Mutating a nanobody against bacterial RlpA

The target, the probable endolytic peptidoglycan transglycosylase RlpA: MPRLSAVLLASVVTASACGASALETRTGRASYYSDALAGRSTASGEPYDPGELTAATRDLPFDTRVRVTRVDTGESVVVRVNDRGPFGDRRRIIDLSRAAAERLHMIREGVIEVRVEILAED

The starting nanobody: QVQLVESGGGLVQPGGSLRLSCAASRSSISDYNVGWYRQAPGKERESVASHSISGSTYYADSVKGRFTISRDNAKNTVYLQMNSLKPEDTAVYYCTTYQGLQSEYSWGQGTQVTVSS

The two are predicted to dock like this:
């Protein structure tokens, strides 16, 4: 008589999604703020500081941390969302502080292709 | 387009108080971040206070503890309570609504605040 054994399938949660929450990834273009905007109010209320690693997105909660990776070089920087925008061109998904743009070596180009990974708070 | 009309400015002695009002029309302020800026003679316009859509507030260091921004969405009005006024607070005060740093801002006409020295 054949014996049917129940095979216990252990579900292995792969380490490919190691964050405390699901990461979301977006692709598009990034630009950066003019220094002439220094001290003006961001959508969070805090003034823009070109020396801080900050960004604008249309919809992410304030204080969300995101990793911005320049597609053609693989260089990345982590920024904190404190503002809203860009408005208009939907291909632009993020505006960066001057400091963040310097870390990505994008100042002369002005606009670059990026990936934006939403980071878990932990 | 939000239309904004400021009122409540005037002449006050040092240590005095004023309450500025900003009446909005043509759109609800509940859809916007709101703020107060000021411009003194010969100086650039500077942010004084802001009140985000979510209720977070910001104050310039020069006014923190003395000024309070608030809004009343039912009255479609933004307020700036200014206490312990100093001659350095003399400026034209502007109300604004905005969505972000690079967005189009709506501005009122301004109201003069003069603190006599």
């Amino acid at each position: 008589m054949p014996r049917l054994s129940a095979v216990l399938l252990a579900s292995v949660v792969t380490a490919s999604a190691c964050g405390a929450s699901a990461l979301e990834t977006r692709t598009g273009r990034a630009s950066y703020y003019s220094d002439a905007l220094a001290g003006r109010s961001t959508a969070s209320g805090e003034p823009y500081d070109p020396g801080e690693l900050t960004a604008a997105t249309r919809d992410l909660p304030f204080d969300t941390r995101v990793r911005v990776t320049r597609v053609d070089t693989g260089e990345s920087v982590v920024v904190r969302v404190n503002d809203r925008g860009p408005f208009g061109d939907r291909r632009r998904i993020i505006d960066l502080s001057r400091a963040a743009a310097e870390r990505l070596h994008m100042i002369r180009e002005g606009v670059i292709e990026v990936r934006v990974e939403i980071l878990a708070e932990d | 387009q939000v239309q904004l009309v400021e009122s409540g400015g005037g002449l006050v002695q040092p240590g005095g108080s004023l309450r500025l009002s900003c009446a909005a029309s043509r759109s609800s302020i509940s859809d916007y971040n709101v703020g107060w800026y000021r411009q003194a003679p010969g100086k650039e316009r500077e942010s004084v206070a802001s009140h985000s859509i979510s209720g977070s507030t910001y104050y310039a260091d020069s006014v923190k503890g003395r000024f309070t921004i608030s809004r009343d969405n039912a009255k479609n009005t933004v307020y700036l309570q200014m206490n312990s006024l100093k001659p350095e607070d003399t400026a034209v005060y502007y109300c604004t609504t905005y969505q972000g740093l690079q967005s189009e801002y709506s501005w009122g006409q301004g109201t003069q605040v003069t603190v006599s020295s």

The site centers on the target's strand-and-loop stretch from R40 to Y48. The binder's framework and CDR2 lie along it, while CDR3 also reaches target Y33, L37, D83, F87 and D95. Numbering is sequential along each chain and follows no antibody scheme. All structures and binding outcomes here come from a prediction model, not from measurement.

We begin with G100→R in CDR3, where the glycine only grazes target A43, D83, R84 and F87. Predicted binding after this mutation is about the same. The arginine packs against target R84 and F87, but a few contacts elsewhere are lost, perhaps offsetting the gain. The starting design remains the running best.

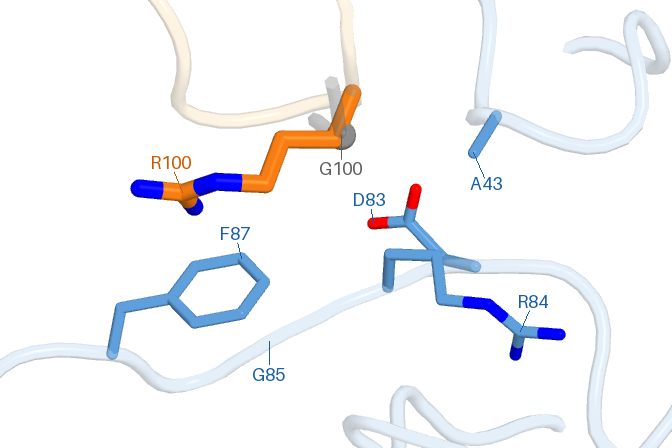
G100→R near target R84 and F87, with the old side chain gray, the new one orange and target residues blue. In every panel, a dashed line is a polar contact in that particular model; some don't hold up in repeat predictions, and the text doesn't count them.

L101→G removes a CDR3 side chain nestled among target Y33, L37, R40 and Y48. It appears detrimental to predicted binding. Glycine makes backbone hydrogen bonds to target R40 and D83, which probably cannot replace the lost hydrophobic packing. Leucine stays.

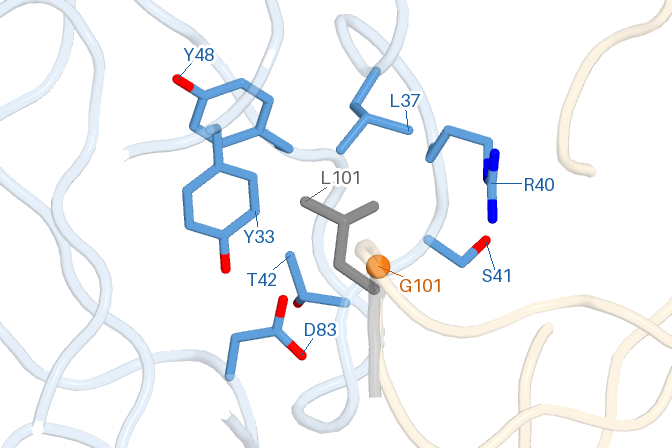
L101→G among target Y33, L37, R40 and Y48.

G100→Y returns to the glycine beside target R84 and F87. Here is the model's call: binding is up. Tyrosine packs on both residues. Arginine reached them too, so the advantage may lie in a flat, neutral ring, which suits a phenylalanine neighbor and puts no positive charge beside R84. This mutant becomes the running best.

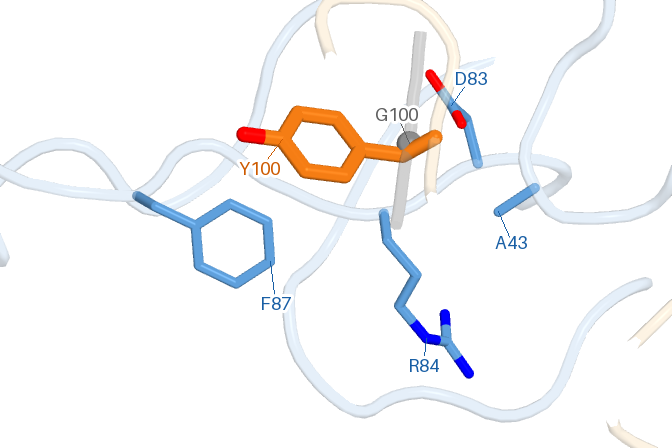
G100→Y beside target R84 and F87.

N33→V/L101→T changes a CDR1 asparagine that hydrogen-bonds to the backbone of target A43, along with the nestled leucine. Think of this pair as a large predicted downgrade. The model cannot place the mutant with confidence. Valine's side chain cannot hydrogen-bond, and threonine is shorter and more polar than leucine, so either could be responsible. Neither is kept.

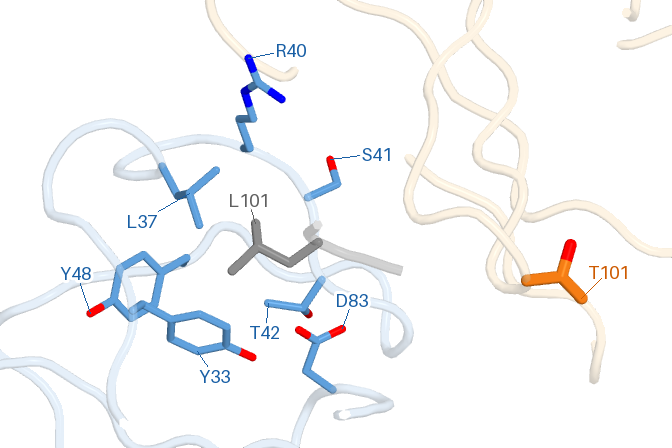
L101→T laid onto the earlier design's pose, near target Y33, L37 and Y48.

S56→R/Q99→L replaces a CDR2 serine with no lasting target contact and a CDR3 glutamine that now just brushes target A43. Binding is predicted to be stronger. R56 packs on target F62 and forms a salt bridge with D63, while L99 remains peripheral. The arginine's reach and charge offer the likelier explanation, though the two mutations are not separated. Both join the running best.

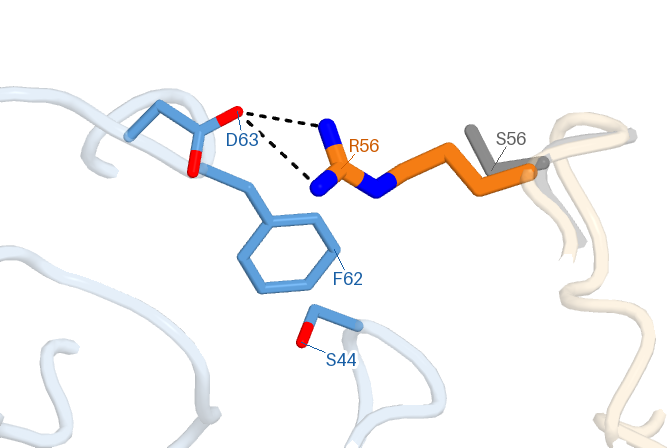
S56→R with target S44, F62 and D63.

Y105→F removes the hydroxyl from a CDR3 tyrosine that rests on target R40 and hydrogen-bonds to the backbone of S41. The mutation appears inconsequential for modelled binding. Phenylalanine packs on both residues, suggesting that the ring can do without the hydrogen bond. The running best is unchanged.

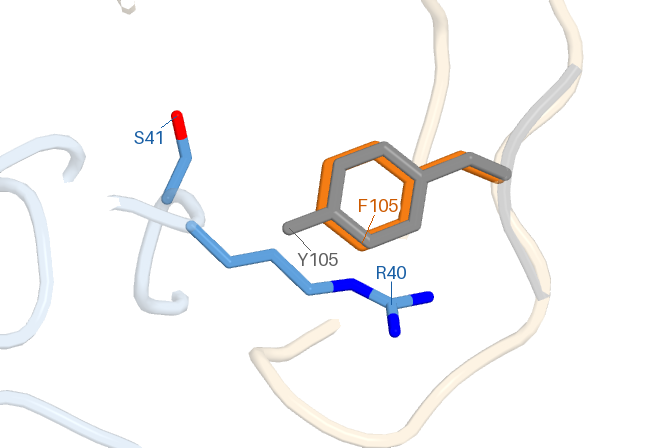
Y105→F beside target R40 and S41.

Y58→W/Y98→H alters two binder tyrosines. Y58 in CDR2 lies over target G45, E46 and P47, while Y98 in CDR3 packs on target S41 and T42 and hydrogen-bonds to the T42 backbone. The computed call is that binding is sharply down. Tryptophan covers the same residues, and histidine hydrogen-bonds to the S41 and T42 backbones but stops packing on T42. So modest a change in contacts hardly explains the drop. Both tyrosines stay.

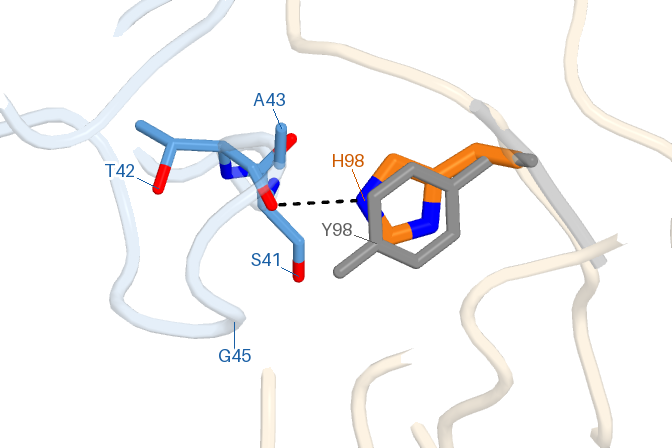
Y98→H near target S41 and T42.

L101→I/Y105→N swaps the leucine among target Y33, L37, R40 and Y48 for its isomer, and the ring on R40 for a small amide. Count this as a major downgrade to predicted binding. Isoleucine touches more target residues than leucine does, asparagine hydrogen-bonds to R40 without packing on it, and binder Q102 loses its packing on target Y33. The missing ring or isoleucine's different branching may be the cause, and more contacts need not mean a better fit. The mutant is set aside.

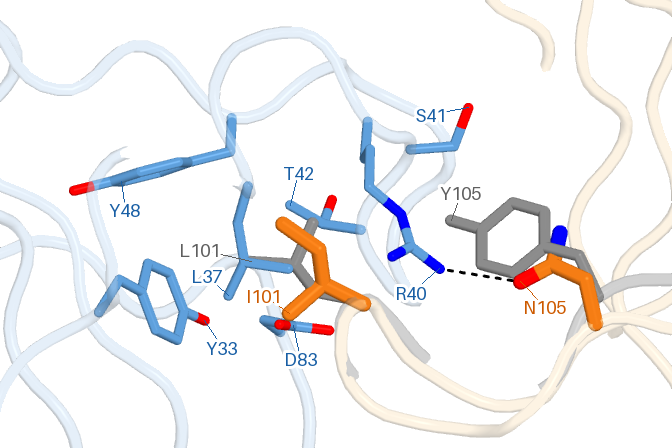
L101→I/Y105→N with target Y33, L37, R40, S41 and Y48.

Y58→T/Y100→G takes away the rings lying on target G45 to P47 and on target R84 and F87. Expected binding is much weaker. Threonine hydrogen-bonds to the G45 backbone, glycine hardly reaches the target, and the binder's framework Y37 loses its hydrogen bonds to target S41. Removing both rings plausibly loosens the wider interface, so the running best keeps them.

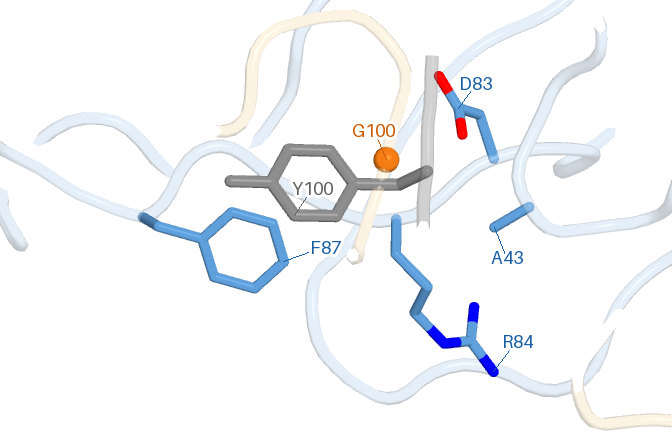
Y100→G near target R84 and F87.

R56→S/Q102→G changes the arginine paired with target D63 and a CDR3 glutamine that packs on target Y33 and L37 and hydrogen-bonds to D95. In the model, this appears highly detrimental. Serine merely skims target S44, and glycine holds no contact. Both losses probably count, in unknown shares, and neither mutation is retained.

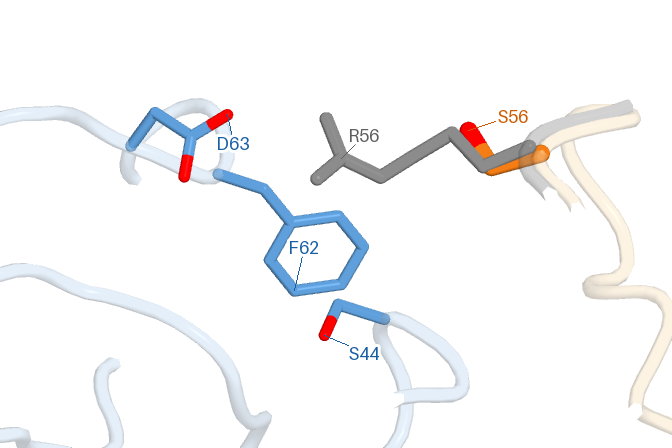
R56→S with target S44, F62 and D63.

N33→Y/Q102→V replaces the asparagine, now only lightly touching target A43, and the glutamine bonded to target D95. The prediction here is that binding is far down. No reliable pose emerges. Valine could not keep the bond to D95, and tyrosine might crowd A43, but both explanations are conjecture. The running best stands.

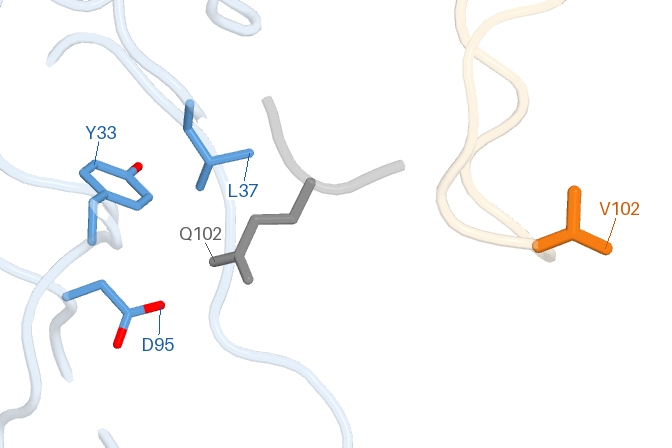
Q102→V laid onto the earlier design's pose, near target Y33, L37 and D95.

L101→Y puts an aromatic ring where leucine meets target Y33, L37, R40 and Y48. Think of it as a steep downgrade in computed binding. The model settles on no convincing arrangement, and this single mutation is enough to cause that. The pocket is probably too tight for tyrosine, so leucine remains.

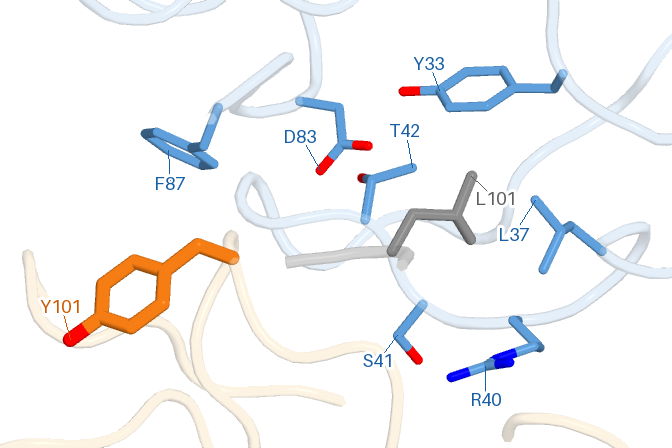
L101→Y laid onto the earlier design's pose, near target Y33, L37 and R40.

L101→A/Q102→W changes the neighbors that share target Y33 and L37. Binding after this pair is predicted to be much weaker. Alanine keeps the backbone hydrogen bonds, adds one to target S41 and touches T42, but gives up leucine's packing. Tryptophan lies against target Y33, L37 and D95 without the hydrogen bond. Bulk next door seems not to compensate for an underfilled pocket, and the pair is dropped.

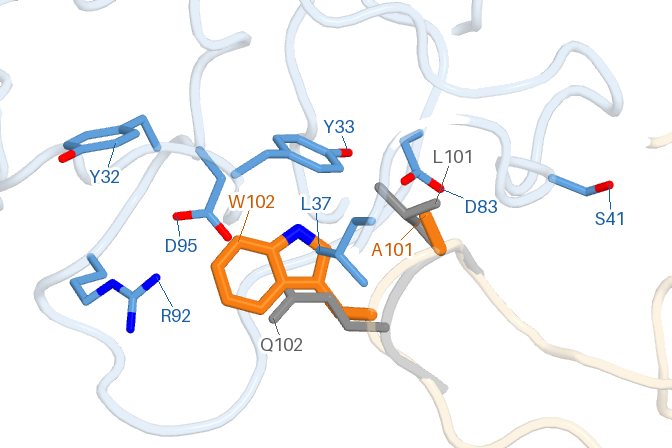
L101→A/Q102→W with target Y33, L37, S41 and D95.

S52→A/Y105→F removes hydroxyls from a CDR2 serine grazing target A43 and S44 and from the tyrosine at target R40 and S41. The combination appears beneficial to predicted binding. Alanine makes the same light contact, and phenylalanine again packs on R40 and S41. Since Y105→F alone is neutral in this same background, the gain points to S52→A, alone or in concert with it. The contacts do not show why, though shedding a poorly paired hydroxyl might help. This is the new running best.

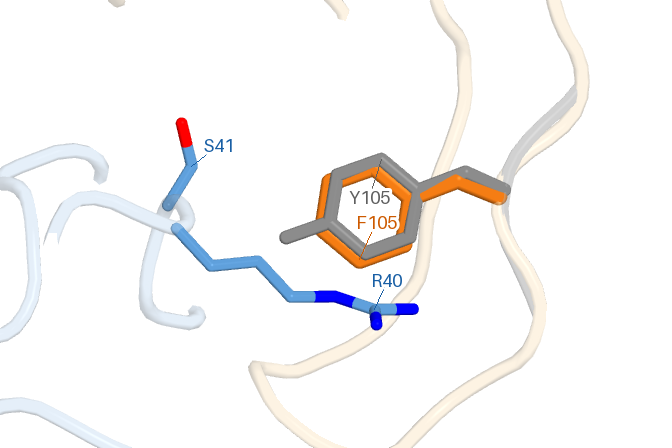
Y105→F against target R40 and S41.

A52→V/Y58→V changes the alanine near target A43 and S44 and the tyrosine over target G45 to P47. The model's call is that binding falls a long way, with no trustworthy pose. Valine may be too bulky at 52, too small at 58, or both. Neither mutation carries forward.

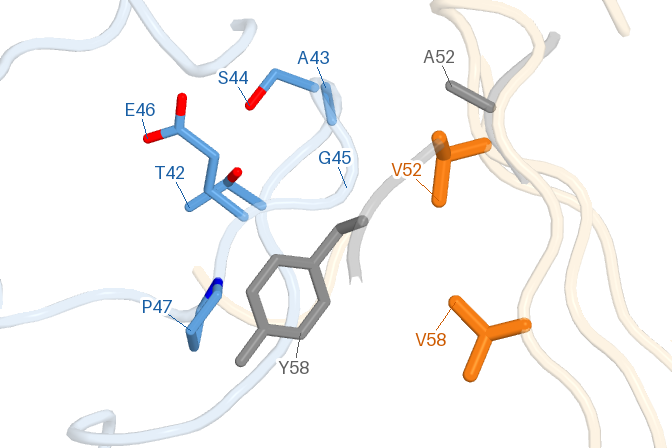
A52→V/Y58→V along target A43 to P47.

Y58→L/L101→E replaces that same tyrosine and the leucine among target Y33, L37, R40 and Y48. Read this as a severe downgrade to expected binding. The binder's placement becomes uncertain. Glutamate would bring a negative charge into a largely hydrophobic pocket near target D83, and leucine lacks a flat face to lay on P47. The running best holds.

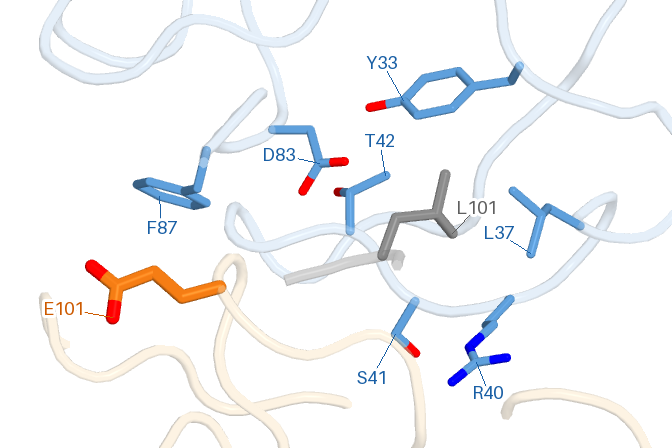
L101→E laid onto the earlier design's pose, near target Y33, L37, R40 and D83.

Y98→R/S103→Y changes the tyrosine on target S41 and T42 and a CDR3 serine whose backbone hydrogen-bonds to target R40. Predicted binding is far weaker, and the model finds no dependable pose. Arginine may fit poorly in the ring's place, or the new tyrosine may crowd the loop. The mutant is discarded.

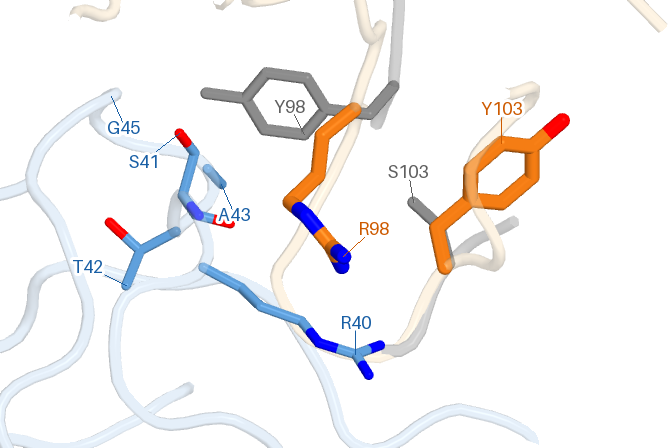
Y98→R/S103→Y near target R40, S41 and T42.

The overall best design carries S52→A/S56→R/Q99→L/G100→Y/Y105→F: QVQLVESGGGLVQPGGSLRLSCAASRSSISDYNVGWYRQAPGKERESVASHAISGRTYYADSVKGRFTISRDNAKNTVYLQMNSLKPEDTAVYYCTTYLYLQSEFSWGQGTQVTVSS

It is predicted to bind far better than the starting nanobody, and its interface is modelled with confidence.

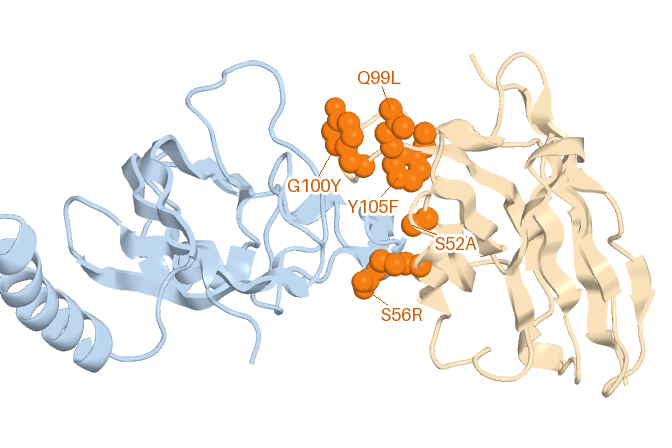
The final complex, with the target pale blue, the binder pale orange and side chains that differ from the start as orange spheres.

Against this target, the predictions favor leucine at binder position 101, fitted among target Y33, L37, R40 and Y48, and tyrosine at 100, against target R84 and F87. They favor a long, positive side chain at binder 56 for target F62 and D63, and a small, nonpolar one at 52. The favored design also keeps binder Y58 over target G45 to P47, Y98 on target S41 and T42, Q102 bonded to target D95, and a ring at 105 on target R40, with the hydroxyl optional. Binder Y37, S50 and S103 add hydrogen bonds to target S41, G45 and R40, respectively.

The clearest things to avoid are glycine or tyrosine at binder 101, and no other replacement there appears in a successful mutant. Changes at binder 33, 58, 98, 102 and 103 also accompany large predicted losses, though always in paired mutations, so each position's individual importance is less certain.